User: The target is the EfeO-type cupredoxin-like domain-containing protein from a Candidatus Woesearchaeota archaeon.

Target sequence: MRRFAFVLLLVFLAACARQPAEPRPAENVTGETPVFLNPGYHEIVIKDFKYNPKSLTVYQGDRVKWINQMPFVKSVWIWGVEENFIISPGKSWSHIFTEPGFYKYRDRFAQDMEGNITVLPYEERPDIKAKLEAEQ

Starting minibinder: QELSEEEQEEGEQALQAALDASGPLLNFEETKEVYRRRFGGSDSPAAQLLRQWIEAEEEYREQKEREEQQ

Model: Every structure and binding outcome here is computed rather than measured.

User: Does mutating the binder's Gln8 to Leu, Gln52 to Leu and Glu57 to Asp improve predicted binding?

Model: No, predicted binding is worse, with no reliable pose. The glutamines only graze the target, whereas Glu57 packs on target Phe109 and Ala110 and hydrogen-bonds to the Ala110 backbone. The shorter Asp may not reach, but no mutation is isolated. The start remains the reference.

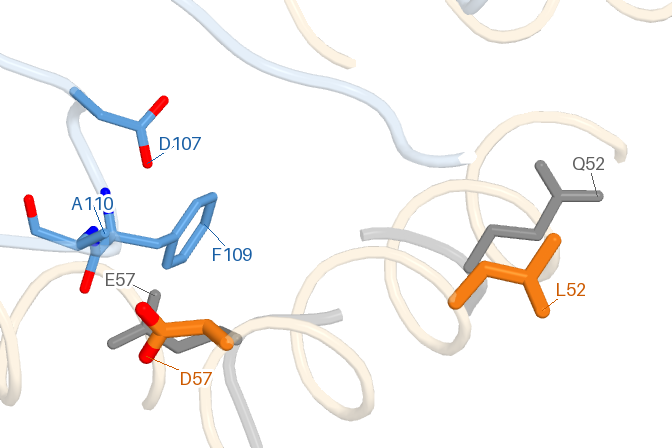
Glu57 to Asp and Gln52 to Leu, with old side chains gray, new ones orange, and target Asp107, Phe109 and Ala110 blue. Only one of the repeated predictions is pictured each time, with dashes for its possible hydrogen bonds; the text goes by what most predictions agree on, which may be fewer bonds.

User: Would Thr31 to Ser bind better or worse than the reference?

Model: Neither; the prediction is about the same. Both residues in helix 2 pack on target Phe109, so the threonine methyl seems dispensable. The reference stays.

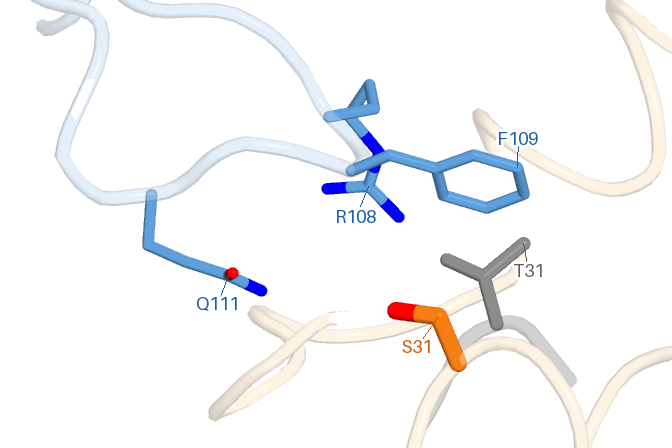
Thr31 to Ser, with target Arg108, Phe109 and Gln111.

User: Is Leu50 to Phe worth synthesizing for tighter binding?

Model: Probably not; predicted binding looks unchanged. Leu50, in helix 3, has no steady target contact. Phe reaches target Phe109, but that is not enough to replace the reference.

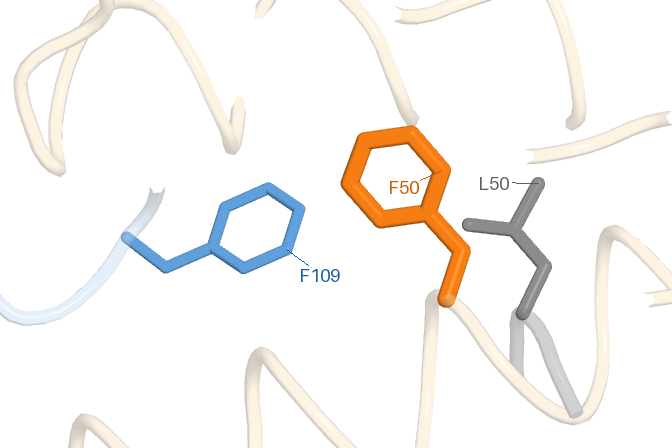
Leu50 to Phe, with target Phe109.

User: Does Glu57 to Tyr sacrifice binding strength?

Model: Yes, predicted strength drops, and the pose becomes uncertain. Tyr removes a like charge near target Asp107, but its ring may not fit where Glu meets target Phe109 and Ala110. Glu57 stays.

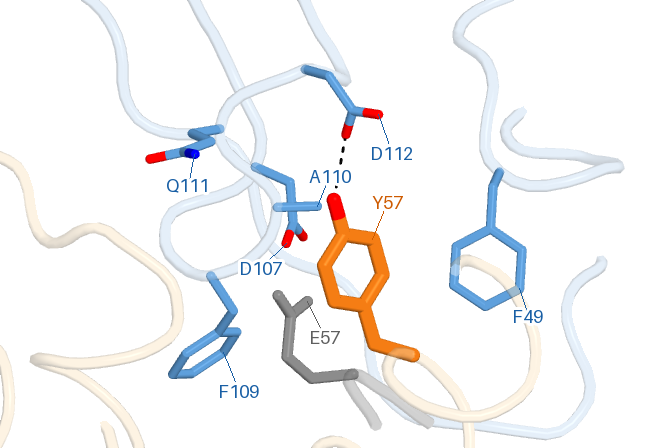
Glu57 to Tyr, with target Phe49, Asp107, Phe109 and Ala110.

User: Does combining Thr31 to Ser, Arg38 to Glu and Trp53 to Val improve binding?

Model: Yes, predicted binding improves, and this becomes the reference. Trp53, in helix 3, spreads over target Val73, Ser75, Ile86, Arg108 and Phe109 and hydrogen-bonds to the Val73 backbone. The smaller Val packs on target Phe72, Val73 and Phe109. The pose shifts, bringing binder Glu57 onto target Phe49 and binder Arg61 into a salt bridge with target Asp112.

Ser31 now only brushes the target, and neither residue at 38 makes steady contact. Losing bulk at 53 may let the binder reseat, but the credit belongs to the combination.

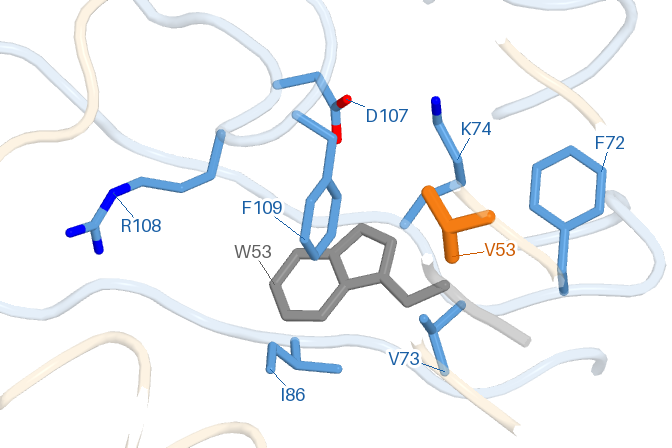
Trp53 to Val, with target Phe72, Val73, Ile86 and Phe109.

User: On this reference, would Leu50 to Phe bind better or worse?

Model: Better, by prediction, so it is carried forward. Leu50 already touches target Phe109 in the shifted pose, and Phe keeps that contact, perhaps filling the space more fully. Binder Asp20 gains a hydrogen bond to target Asn84 and a salt bridge to Arg108, and binder Ser31 bonds to the target's Phe109 backbone. The same mutation was neutral earlier, so its value appears to depend on its surroundings.

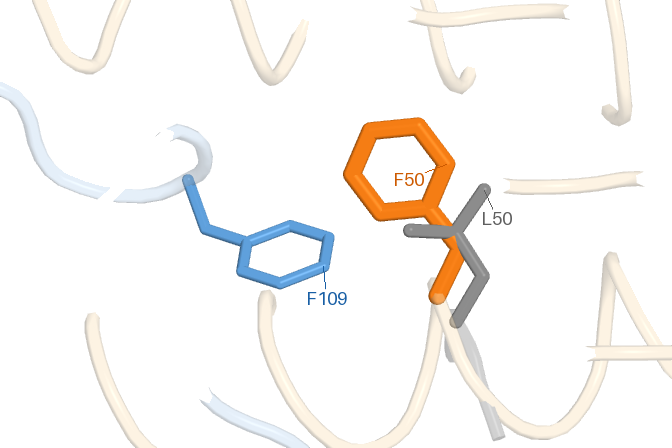
Leu50 to Phe, with target Phe109.

User: Is Tyr60 to Lys worth making?

Model: No, it is predicted to bind far worse, with no dependable pose. Tyr60, in helix 3, packs on target Phe49, and a flexible, charged Lys is probably a poor substitute for that ring. Tyr60 stays.

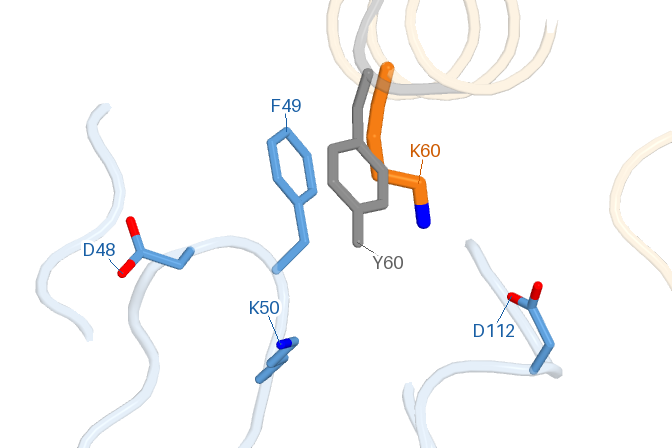
Tyr60 to Lys, with target Asp48, Phe49, Lys50 and Asp112.

User: Do Glu12 to Tyr, Asn27 to Asp and Val53 to Met together sacrifice strength?

Model: Yes, predicted strength falls sharply, and no pose is convincing. Glu12, in helix 1, packs on target Ile86 and hydrogen-bonds to Ser88, while the loop residue Asn27 grazes target Gln111. Val53 sits against target Phe72, Val73 and Phe109. Larger side chains at 12 or 53 may crowd the interface, but the effects cannot be separated. None is kept.

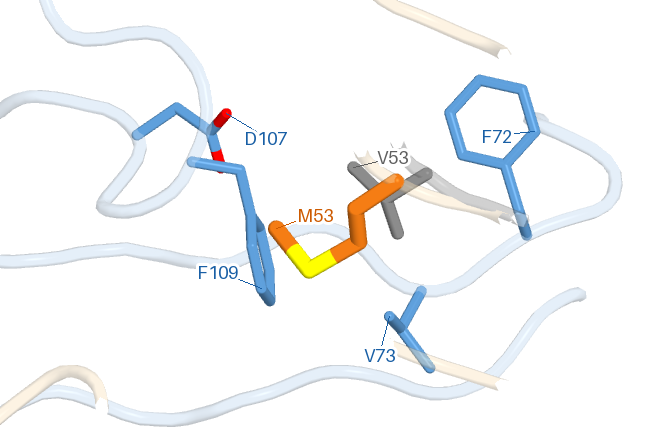
Val53 to Met, overlaid on the reference pose, with target Phe72, Val73 and Phe109.

User: Does Phe50 to Trp improve binding?

Model: No, predicted binding is worse, so Phe50 stays. Both rings pack on target Phe109, and the contacts do not explain the loss. Trp may simply be too large.

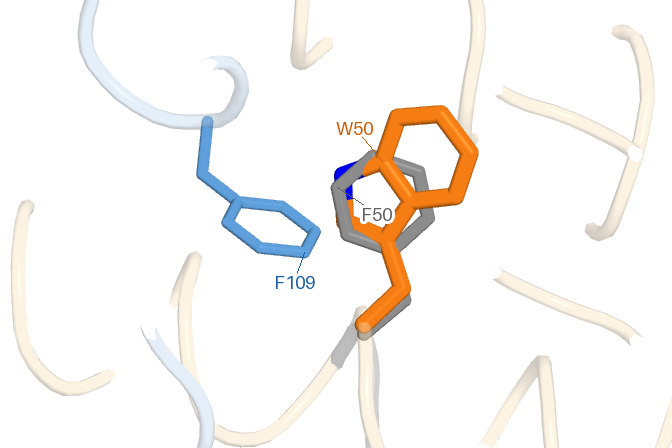
Phe50 to Trp, with target Phe109.

User: Would Glu12 to Val bind better or worse?

Model: It is predicted to bind better and becomes the reference. Val gives up the hydrogen bond to target Ser88 but still packs on Ile86, while binder Gln8 now packs on Ser88. A compact nonpolar residue plausibly suits that isoleucine better than a charged one.

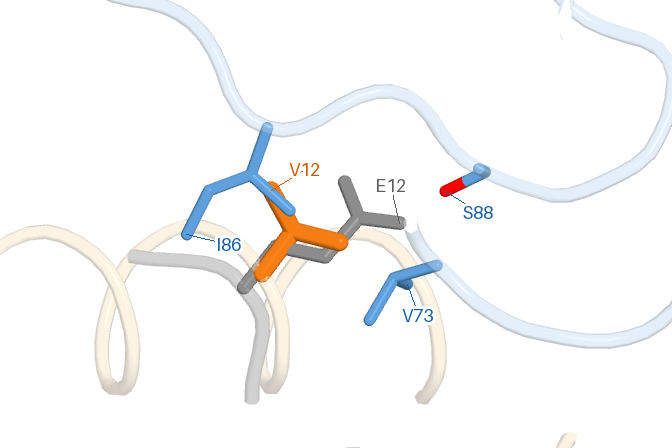
Glu12 to Val, with target Val73, Ile86 and Ser88.

User: Is a variant with Gln16 to Glu, Asn27 to Ser and Leu49 to Ile worth synthesizing?

Model: No, predicted binding is far worse, so the reference stands. Gln16, in helix 1, hydrogen-bonds to target Asn84 and the backbones of Asn84 and Ile86; Glu keeps only the packing on Ile86. Ser27 remains peripheral, and Ile49, in helix 3, packs on target Val73 as Leu does. Binder Phe28 and Ser31 also lose their hydrogen bonds to target Gln111. No single mutation can be blamed.

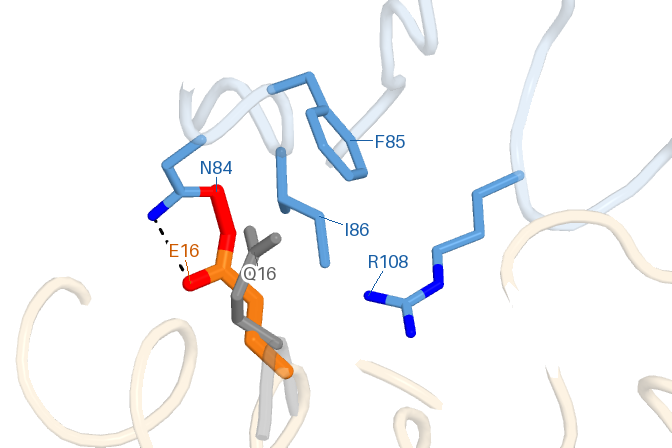
Gln16 to Glu, with target Asn84, Phe85, Ile86 and Arg108.

User: Do Val12 to Phe, Gln16 to Asn and Phe50 to Met sacrifice strength?

Model: Yes, a great deal of predicted strength is lost, along with any trustworthy pose. Phe may crowd target Ile86, Asn may be too short for glutamine's hydrogen bonds, and Met removes the ring against target Phe109. Any of these could matter, and none is kept.

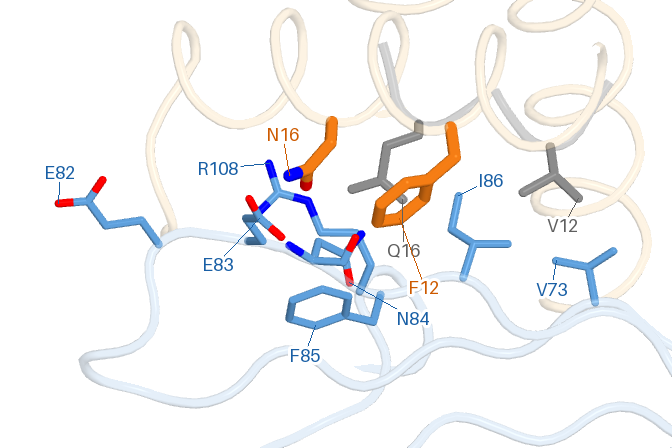
Gln16 to Asn and Val12 to Phe, with target Val73, Asn84 and Ile86.

User: Does Gln16 to Glu alone improve binding?

Model: No, the prediction is roughly neutral, and Gln16 stays. Glu loses the bonds to target Asn84 but retains the packing and backbone hydrogen bond at Ile86. The earlier drop with Glu16 therefore probably involves Ser27, Ile49 or the combination.

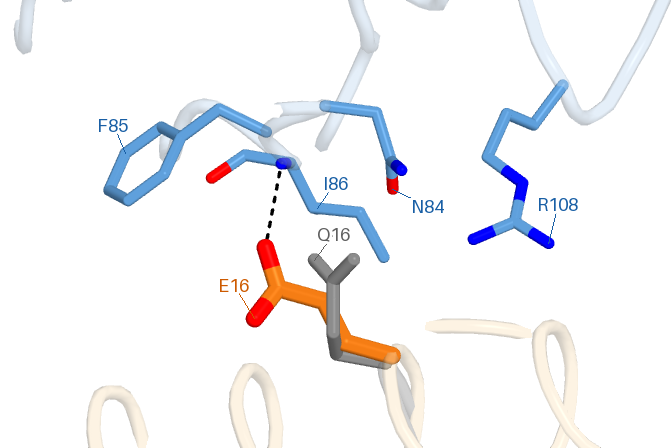
Gln16 to Glu, with target Asn84, Phe85, Ile86 and Arg108.

User: Would Leu15 to Gln bind better or worse?

Model: Far worse in the prediction, with no well-defined pose. Leu15, in helix 1, packs on both target Ile86 and Phe109, and burying a polar amide there is probably costly. Leu15 stays.

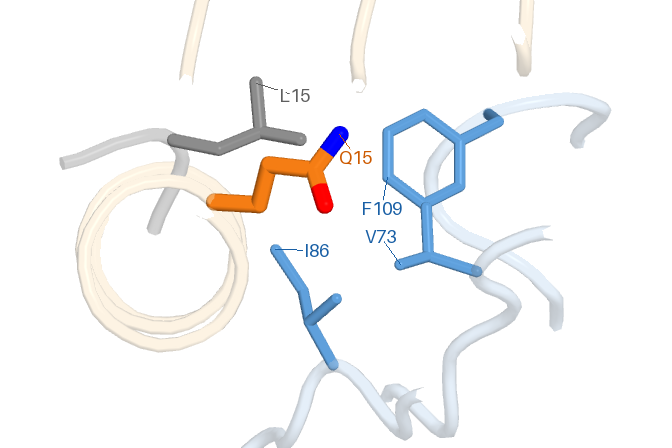
Leu15 to Gln, overlaid on the reference pose, with target Val73, Ile86 and Phe109.

User: Is Phe28 to His worth making?

Model: No, it is expected to bind worse. The backbone of Phe28, in helix 2, hydrogen-bonds to target Gln111, which His only skims. Binder Ser31 also loses its bonds to target Phe109 and Gln111, so the Phe ring may help position this helix. It stays.

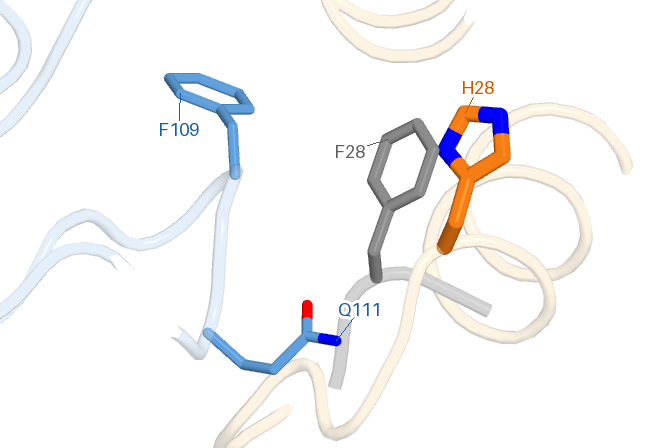
Phe28 to His, with target Phe109 and Gln111.

User: Does Leu19 to Tyr sacrifice strength?

Model: Yes, predicted strength falls, so Leu19 stays in helix 1. Tyr keeps leucine's contacts with target Arg108 and Phe109 and adds a hydrogen bond to the Arg108 backbone. However, binder Leu15 comes off target Ile86, suggesting that the larger ring disturbs neighboring packing.

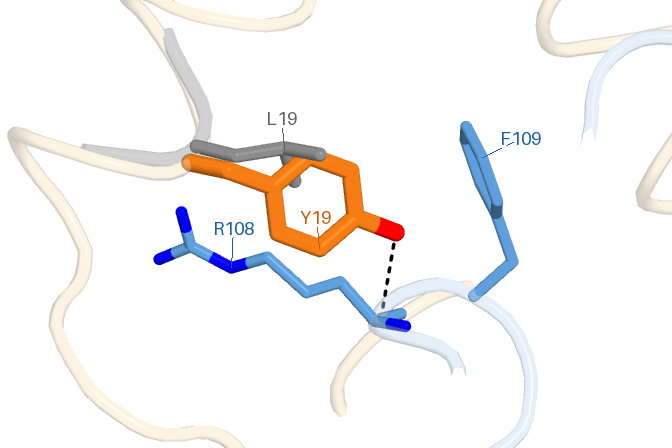
Leu19 to Tyr, with target Arg108 and Phe109.

User: Does Leu26 to Met improve binding?

Model: No, predicted binding is about the same. Either loop residue only grazes target Gln111, so little seems to depend on this swap. The reference stays.

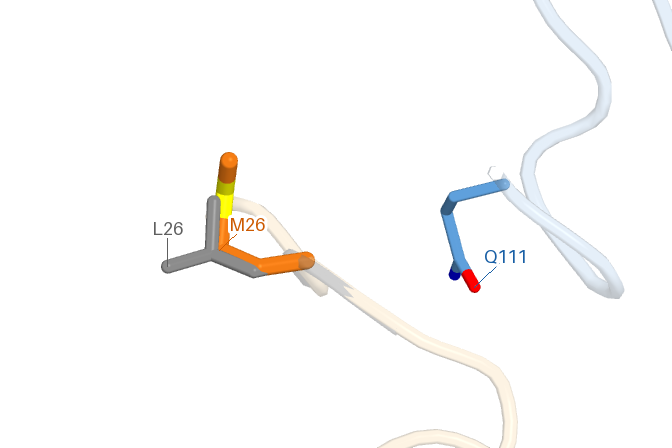
Leu26 to Met, with target Gln111.

User: Which design is best overall?

Model: The one carrying Glu12 to Val, Thr31 to Ser, Arg38 to Glu, Leu50 to Phe and Trp53 to Val. It is predicted to bind far better than the start, with a confidently modelled interface.

Final sequence: QELSEEEQEEGVQALQAALDASGPLLNFEESKEVYRREFGGSDSPAAQLFRQVIEAEEEYREQKEREEQQ

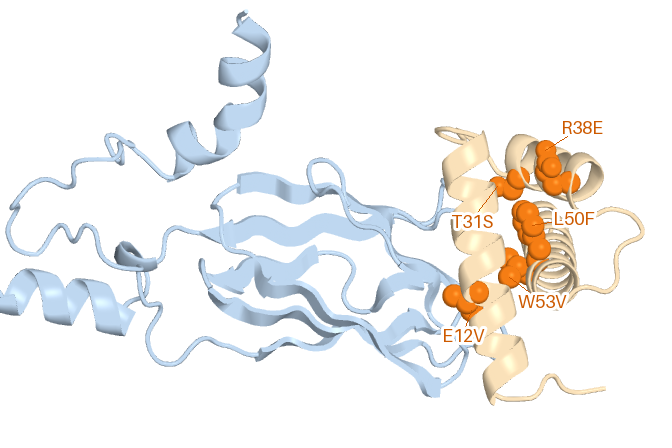
The final complex, with the target pale blue, the binder pale orange and mutated side chains as orange spheres.

User: What does this target want from a binder?

Model: The predictions favor well-fitted nonpolar side chains on its hydrophobic surface. Binder Val12 and Leu15 cover target Ile86, while binder Leu15, Leu19, Phe50 and Val53 surround target Phe109. Binder Leu49 and Val53 meet target Val73, and the ring of binder Tyr60 rests on target Phe49.

Polar contacts border that patch. Binder Gln16, where Glu is tolerated, bonds to the target's Ile86 backbone, and binder Phe28 and Ser31 bond to target Gln111. Binder Glu5, Asp20, Glu57 and Arg61 form salt bridges with target Lys91, Arg108, Lys74 and Asp112 respectively, though their individual worth is not established.

The predictions argue against Gln at binder position 15, His at 28 and Lys at 60, and against bulkier rings such as Tyr at 19 or 57 and Trp at 50. Large residues at 12 and 53 are also suspect, though that evidence comes only from combined mutations.